# Side-chain changes in a minibinder against signal recognition particle 19 kDa protein

The target was the signal recognition particle 19 kDa protein from Thermofilaceae.

Target sequence: MKKREGKIIWTVYFDSLKPRDKGRRVPKVLSVEKPRVDELVLAAKNAGYTDVLIESDKKFPAFWYESEGRIIVRTADRKSVVLKKIAVELVKLRREPKKK

Starting minibinder, 91 residues: HPGYSSAELDAMEYARDIVMELLLLRKGLKEHNAKGMSYSLLKQGFDMFRELFQEIMNNPIARRMLAKEKPDVERFMVEFEAELARLKAAQ

The predicted pose of the binder on its target:
């Protein structure tokens, strides 16, 4: 099966520098500039997801000339729920004062 | 939604996502060709486009979702392949 039987979550979904017609899937207030795949992993873990696969070298179609990266989250949650939960935690991660 | 299992809703969601990705990639290929992107990068994007189109045609739900756009997509593929051949010859 081409699909990994999970929800595919691209970094671009949360990128405040991308308009929705270039792949952003959450409101700008729930997005960050240039999200990294390692940040998505931490956000997913902080949201309570434990079954997460990392695919750093995958290319989002609208930006095939860049490496955007993605995670695959195996969960019963619908993708819209997964996106919201990850977005909330991603914003919190960017606002945490203890990041080096 | 009444009448659909969780698995059916997930399959519809996936199908919708890959159809949207195809249409976004078509838009990107047109835009970057007009801006003079290299043959090599345009070919990479078009190869990805063809693979994704084949995935959609092999997915009954996604195929149905693309049905209205399919003639335009197929015309785009013929025209863009010809454009790539022209760009390669000019290299």
């Amino acid at each position: 099966m081409k699909k990994r039987e999970g929800k595919i979550i691209w970094t671009v979904y949360f990128d405040s520098l991308k308009p929705r017609d270039k792949g952003r899937r959450v409101p700008k207030v729930l997005s960050v500039e240039k999200p990294r795949v390692d940040e998505l992993v931490l956000a997913a873990k902080n949201a309570g997801y434990t079954d997460v696969l990392i695919e750093s070298d995958k290319k989002f179609p609208a930006f095939w000339y860049e490496s955007e990266g993605r995670i695959i989250v195996r969960t019963a949650d619908r993708k819209s729920v997964v996106l919201k939960k990850i977005a909330v935690e991603l914003v919190k991660l960017r606002r945490e004062p203890k990041k080096k | 939604h009444p009448g659909y299992s969780s698995a059916e809703l997930d399959a519809m969601e996936y199908a919708r996502d890959i159809v949207m990705e195809l249409l976004l990639l078509r838009k990107g290929l047109k835009e970057h060709n007009a801006k003079g992107m290299s043959y090599s990068l345009l070919k990479q994007g078009f190869d990805m486009f063809r693979e994704l189109f084949q995935e959609i045609m092999n997915n009954p739900i996604a195929r149905r979702m693309l049905a209205k756009e399919k003639p335009d997509v197929e015309r785009f593929m013929v025209e863009f392949e010809a454009e790539l051949a022209r760009l390669k010859a000019a290299q």

All structures and effects on binding described here were computed by a predictive model, and none was measured in a laboratory.

1. The Met37Phe+Gly45Met variant's predicted affinity for the target decreased sharply from that of the starting design. The binder's Met37, in a loop, had rested against target Trp64 and Tyr65, while Gly45 in helix 2 had only grazed Trp64. The variant could not be placed reliably on the target. Added bulk may have crowded these aromatic rings, although neither change could be blamed alone.

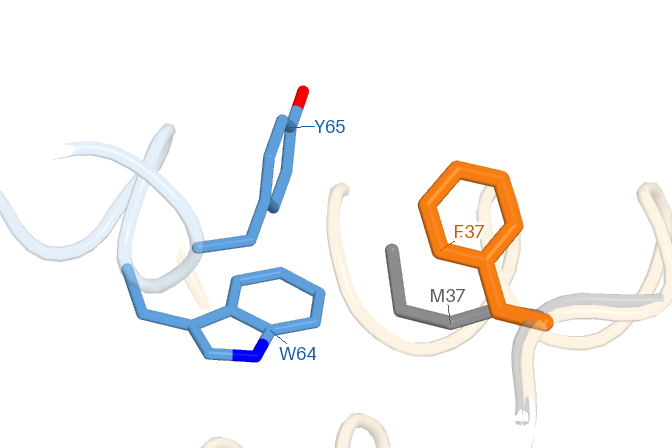
Met37Phe overlaid on the earlier pose, with the old side chain gray, the new one orange, and target Trp64 and Tyr65 blue. Here and below, any dashes link polar atoms that lie close in one sampled model; the text goes by what most predictions agree on, which may be fewer bonds.

2. In essence, Glu21Gln+Leu29Ile pushed predicted binding downward. Both helix 1 positions kept their target partners, Pro61 for residue 21 and Trp64 for residue 29, but the binder's Leu24 lost its contact with target Phe60. The missing charge or the branching of isoleucine near the backbone may have altered how the helix sat.

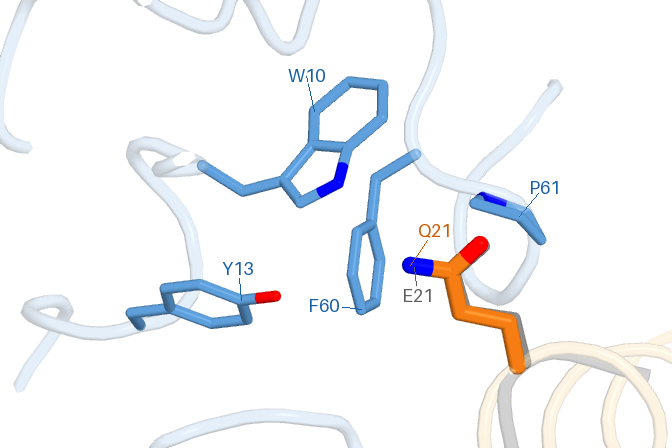
Glu21Gln with target Trp10, Tyr13, Phe60 and Pro61.

3. Relative to the best design so far, still the starting sequence, Glu13Gln+Leu41Met greatly weakened the modelled association. Glu13 in helix 1 had formed a salt bridge with target Arg78 and had lain against target Lys79, hydrogen bonding to its backbone. Leu41 in helix 2 had made a backbone hydrogen bond to target Trp64. No dependable binding mode emerged. Since methionine preserves the backbone, the lost charge was the likelier cause, though it was not tested separately.

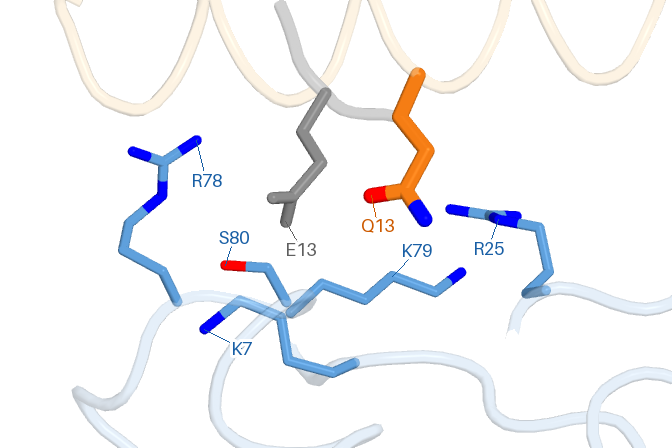
Glu13Gln superimposed on the earlier pose, with target Lys7, Arg25, Arg78 and Lys79.

4. Here Met37Ile lowered predicted binding. The loop methionine had touched target Trp64 and Tyr65, whereas isoleucine found no lasting partner, and a new contact between the binder's Gln44 and Trp64 did not compensate. Hydrophobicity alone seemed insufficient, and reaching the rings probably required methionine's length and flexibility.

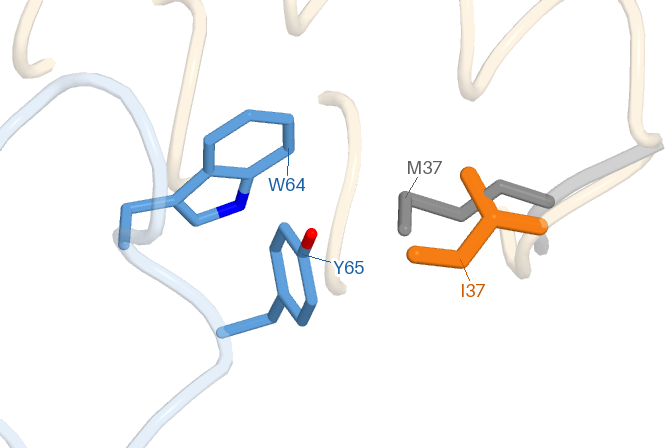
Met37Ile with target Trp64 and Tyr65.

5. When Asp17Glu+Gly45Tyr was computed against the best design so far, the outcome was strongly negative for binding. Asp17 in helix 1 had formed salt bridges with target Arg25 and Lys79, but the variant's placement was too uncertain to assign contacts. Glutamate may have carried the charge too far out, or tyrosine may have found too little room beside target Trp64.

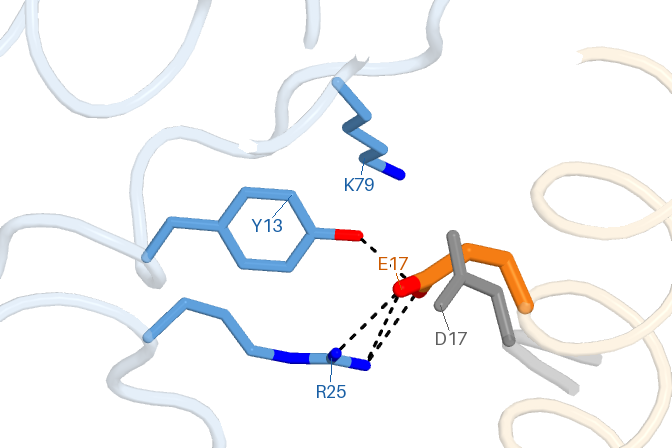
Asp17Glu with target Tyr13, Arg25 and Lys79.

6. Bearing Leu25Gly+Lys27Arg in helix 1, the binder was predicted to bind far more strongly. Leu25 had pressed against target Pro61 and Trp64, while glycine only brushed Pro61 and Ala62. Arg27 kept the salt bridge to target Asp21 and added a hydrogen bond to its backbone. Elsewhere, the binder's Gln44 met Trp64 and its Met48 left Pro61. Removing leucine may have let the helix settle more comfortably, and arginine's guanidinium group may have held Asp21 better, but their contributions were not separated. Both changes were carried forward.

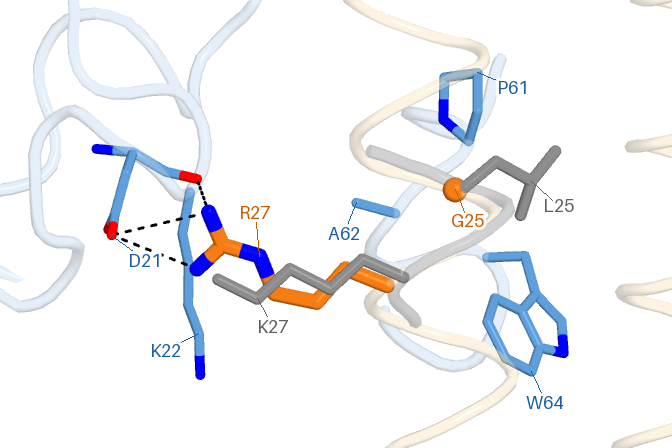
Leu25Gly+Lys27Arg with target Asp21, Lys22, Pro61, Ala62 and Trp64.

7. The Asp17Asn+Met48Arg variant's computed affinity fell far below that of the new best design. Asp17 had paired with target Arg25 and Lys79, and Met48 in helix 2 had lain against target Lys59 and Trp64. No trustworthy complex was obtained. Either change could have been electrostatically costly, since one removed an acid from a basic site and the other introduced a positive charge near Lys59.

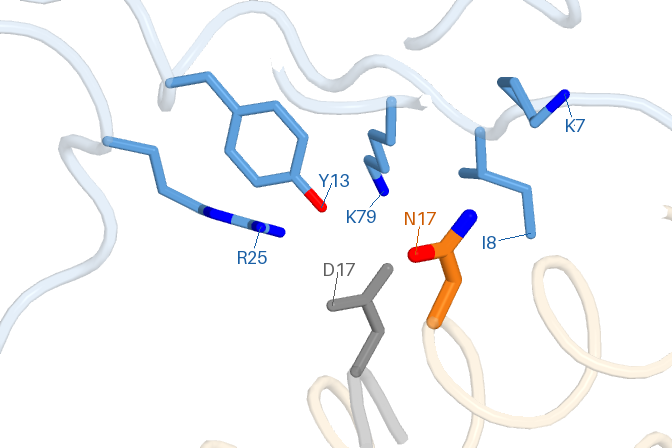
Asp17Asn with target Lys7, Ile8, Tyr13, Arg25 and Lys79.

8. Put simply, Glu13Arg+Glu21Asp drove predicted binding steeply downward. Glu13 had engaged target Arg78 and Lys79, while Glu21 by this stage had a hydrogen bond to target Trp10 and contacts with Phe60 and Pro61. The variant had no well-defined position on the target. Arginine was plausibly repelled by the basic residues, and the shorter aspartate may have fallen short of Trp10.

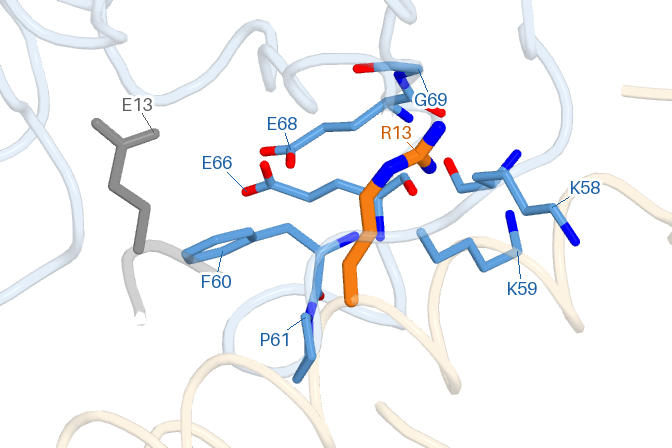
Glu13Arg overlaid on the earlier pose, with target residues including Lys58, Lys59, Phe60 and Pro61.

9. Relative to the best design so far, Glu13Trp severely weakened the predicted association. The contacts with target Arg78 and Lys79 gave way to an uncertain binding mode. This lone change showed that position 13 mattered in its own right, presumably because a large neutral ring could not replace a carboxylate at a positively charged site.

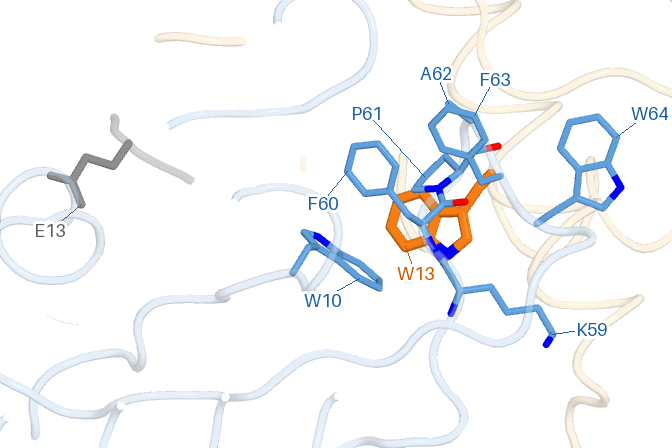
Glu13Trp superimposed on the earlier pose, with target residues including Trp10, Phe60, Pro61 and Trp64.

10. Here Ser6Asp+Gly28Phe, both in helix 1, lowered modelled binding by a wide margin. Ser6 had grazed target Arg4, and aspartate made no persistent contact. Gly28 had lightly touched target Ala62 and Trp64, whereas phenylalanine lay against Lys22, Ala62 and Phe63. However, the binder's Glu21 lost contact with target Pro61, and its Glu31 lost a salt bridge to target Lys22. The ring may have gained its contacts by wedging neighbouring ones apart.

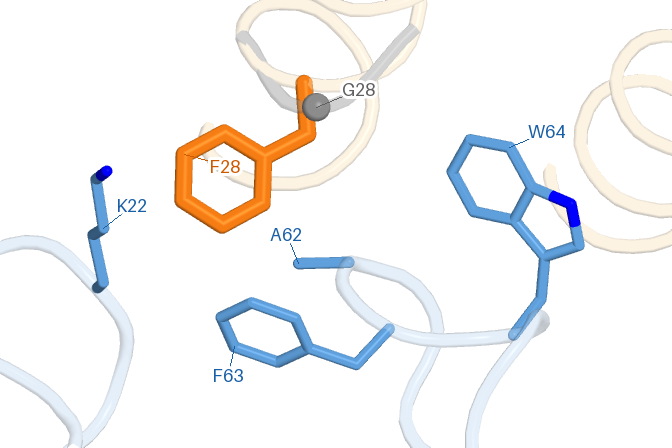
Gly28Phe with target Lys22, Ala62, Phe63 and Trp64.

11. Computed against the best design so far, Glu13Asp+Gly45Phe was heavily negative for binding. Aspartate kept the charge but lost the hold on target Arg78 and Lys79, suggesting that reach also mattered. Phe45 met target Pro61, Ala62 and Trp64, where glycine had scarcely touched Trp64. Meanwhile, the binder's Glu21 left target Phe60, His32 lost its hydrogen bond to target Tyr65, and Met37 left Trp64. Filling the space over a glycine may again have displaced useful contacts.

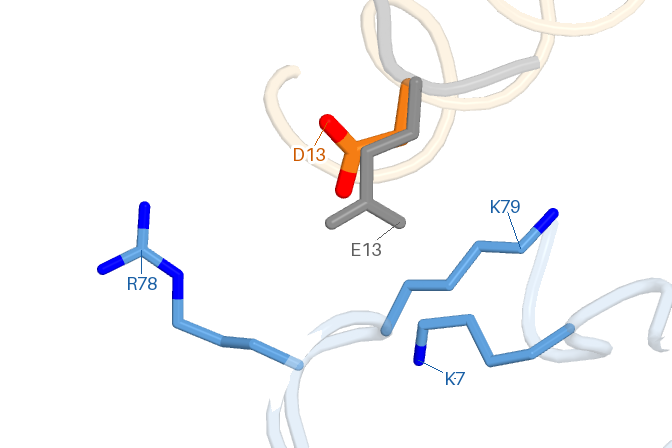
Glu13Asp with target Lys7, Arg78 and Lys79.

12. Bearing Ile18Lys in helix 1, the binder was expected to bind the target more strongly. Isoleucine had made no regular contact, and lysine lay near target Arg70, a pairing of like charges that would ordinarily be unfavorable. The contacts therefore did not explain the gain. The change was retained alongside Leu25Gly+Lys27Arg.

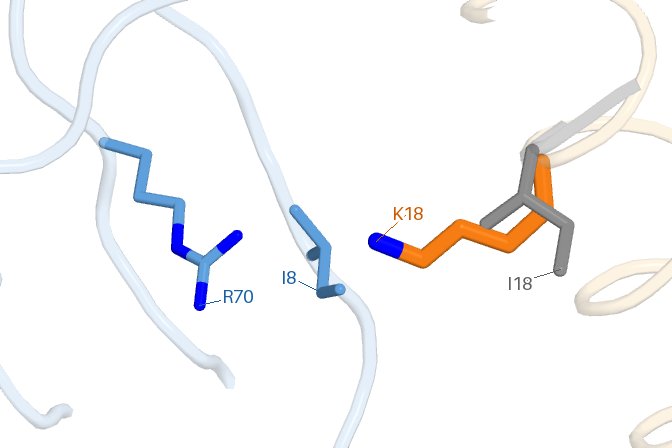
Ile18Lys with target Ile8 and Arg70.

13. The Glu21His+Leu41Pro variant's predicted affinity decreased greatly. Glu21 had hydrogen bonded to target Trp10 and rested against it and Pro61, and the backbone of Leu41 had bonded to target Trp64. The new complex was too uncertain to interpret. Proline lacks an amide hydrogen and may have distorted helix 2, while histidine may have fitted poorly beside Trp10.

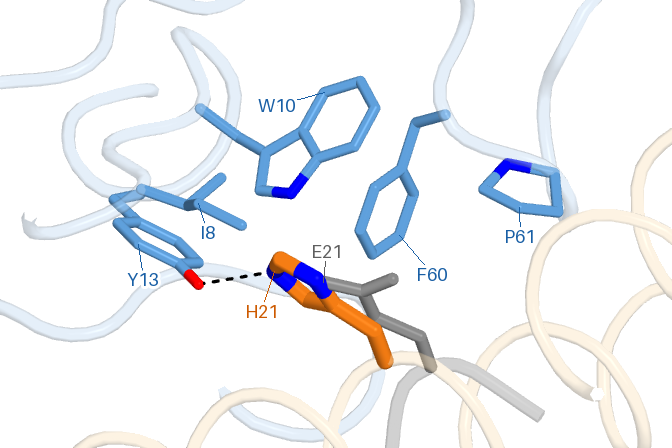
Glu21His with target Ile8, Trp10, Tyr13, Phe60 and Pro61.

14. Overall, Tyr14Glu+Glu21Gln pushed computed binding downward. Tyr14 in helix 1 had covered target Ile8, whereas glutamate lay against target Lys7 and Lys79 and formed a salt bridge with the latter. Gln21 kept the contacts with target Trp10 and Pro61, including the hydrogen bond, and added Phe60. Among other shifts, the binder's Glu13 lost its hydrogen bond to the Lys79 backbone. The new salt bridge may have come at the expense of better contacts, although Glu21Gln, also present in variant 2, could have contributed.

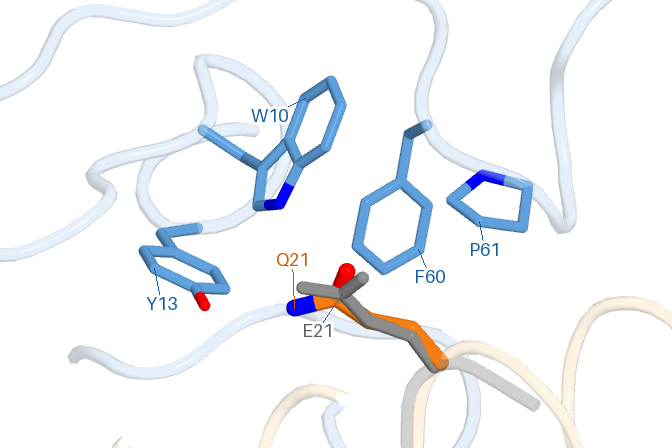
Glu21Gln shown with Trp10, Tyr13, Phe60 and Pro61 of the target.

15. Relative to the best design so far, Asp10Glu+Leu29Tyr greatly weakened the modelled association. In helix 1, Asp10 had formed a salt bridge with target Lys7 and Leu29 had leaned on target Trp64. No reliable arrangement was found for the variant. Both replacements were larger, so a misplaced charge or crowding at Trp64 could have been responsible.

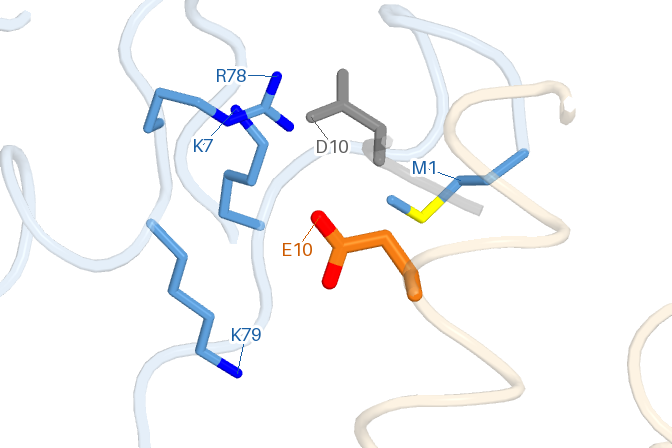
Asp10Glu overlaid on the earlier pose, with target Met1, Lys7, Arg78 and Lys79.

16. Here Leu9Asp+Arg27His sharply lowered predicted binding. Leu9 in helix 1 had only skimmed target Arg78, while Arg27 had held both the side chain and the backbone of target Asp21. The variant's contacts could not be established. Histidine, shorter and mostly neutral, was unlikely to reproduce that hold, and aspartate may also have destabilized the helix.

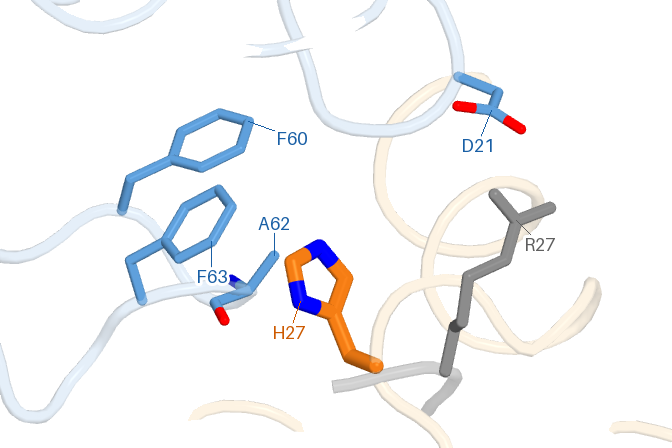
Arg27His superimposed on the earlier pose, with target Asp21, Phe60, Ala62 and Phe63.

17. When His32Gln+Met48Ile was computed against the best design so far, the outcome was positive for binding. Gln32 in helix 1 preserved histidine's packing against target Trp64 and Tyr65 and its hydrogen bond to Tyr65. Ile48 kept methionine's contacts with target Lys59 and Trp64 and also reached Pro61. A snugger fit of the branched side chain was a plausible explanation, although neither change was tested alone. Both were carried forward.

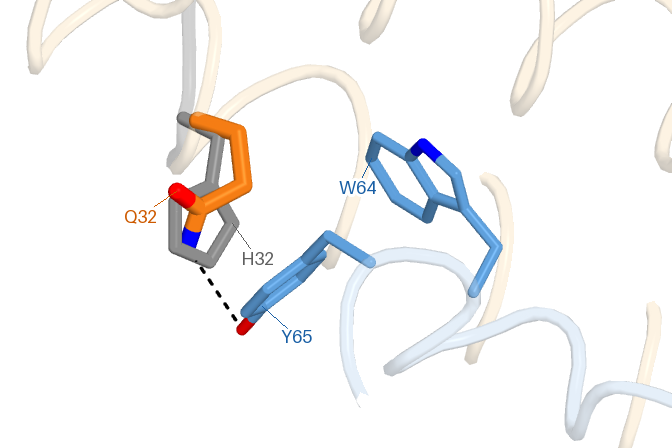
His32Gln with target Trp64 and Tyr65.

18. Bearing Glu21Met+Gln32Val, the binder was predicted to bind far less strongly. Met21 lay against target Trp10, Phe60 and Pro61, and Val32 against target Trp64 and Tyr65, but the hydrogen bonds to Trp10 and Tyr65 were gone. The binder's Met37 also left Trp64, and its Arg27 moved off target Lys22. The result suggested that these aromatic residues needed partners for their polar groups as well as cover for their rings.

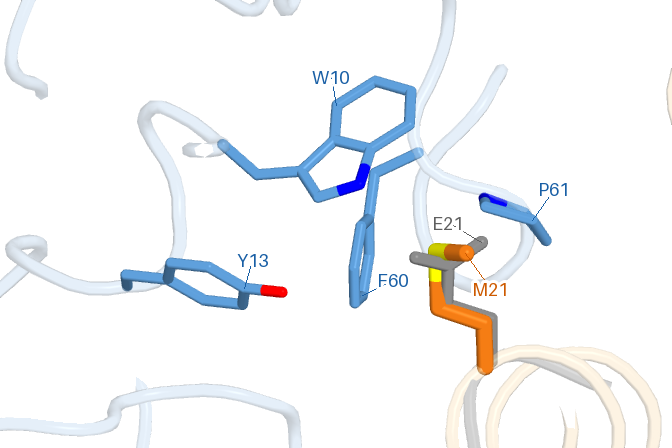
Glu21Met with target Trp10, Tyr13, Phe60 and Pro61.

19. The Arg27Asp+Ile48Val variant's computed affinity dropped steeply. Arg27 had bound target Asp21 and lain along Lys22, and Ile48 had fitted against target Lys59, Pro61 and Trp64. The variant could not be positioned with any assurance. An acid facing Asp21 probably turned attraction into repulsion, and the smaller valine may have loosened the packing.

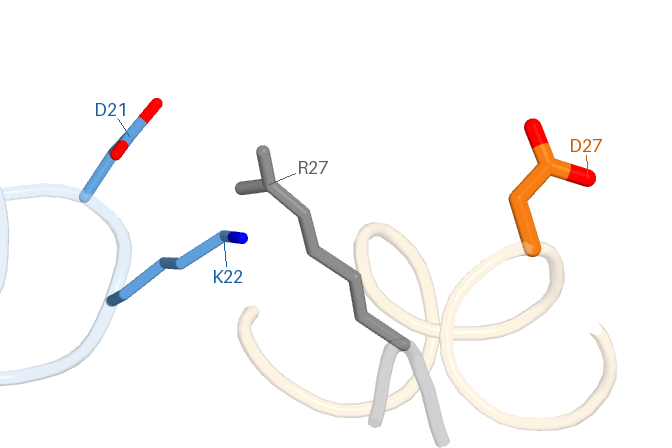
Arg27Asp overlaid on the earlier pose, with target Asp21 and Lys22.

The best design overall was variant 17, which carried Ile18Lys+Leu25Gly+Lys27Arg+His32Gln+Met48Ile. It was predicted to bind far better than the starting design, and its interface was modelled with confidence.

Final sequence: HPGYSSAELDAMEYARDKVMELLLGRRGLKEQNAKGMSYSLLKQGFDIFRELFQEIMNNPIARRMLAKEKPDVERFMVEFEAELARLKAAQ

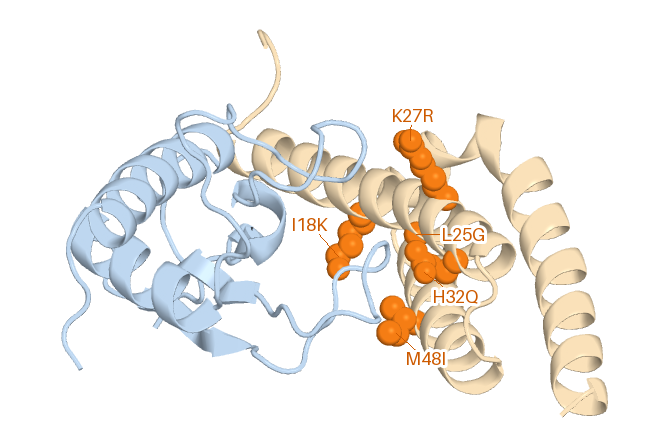
The whole final complex, with the target pale blue, the binder pale orange, and side chains that differ from the start as orange spheres.

The predictions favored a binder whose first helix matched the target's charges. In the final complex, the binder's Asp10 paired with target Arg78, Asp17 with target Arg25 and Lys79, Glu31 with target Lys22, and Arg27 with target Asp21. Glutamate was preferred at binder position 13, where every variant carrying a replacement fared much worse, although in the final model it only lay against Lys79. Lysine was favored over isoleucine at position 18 for no evident structural reason.

Around the target's Pro61, Trp64 and Tyr65, the predictions favored nonpolar side chains of the appropriate shape, namely the binder's Leu29, Met37 and Ile48, supported by Gln44, Leu52 and the backbone hydrogen bond of Leu41. Nearby, the binder's Leu24 covered target Phe60, and its Tyr14 covered target Ile8. Positions 21 and 32 were best served by side chains that could both pack and hydrogen bond, with glutamate facing target Trp10 and glutamine facing target Tyr65.

Most changes came in pairs, so the cautions remained partly inferences. The predictions favored keeping glycine at binder positions 25, 28 and 45, and they weighed against neutralizing or resizing the acids at 13 and 17, removing the positive charge at 27, making 21 and 32 nonpolar, shortening the reach of 37, or placing proline at 41.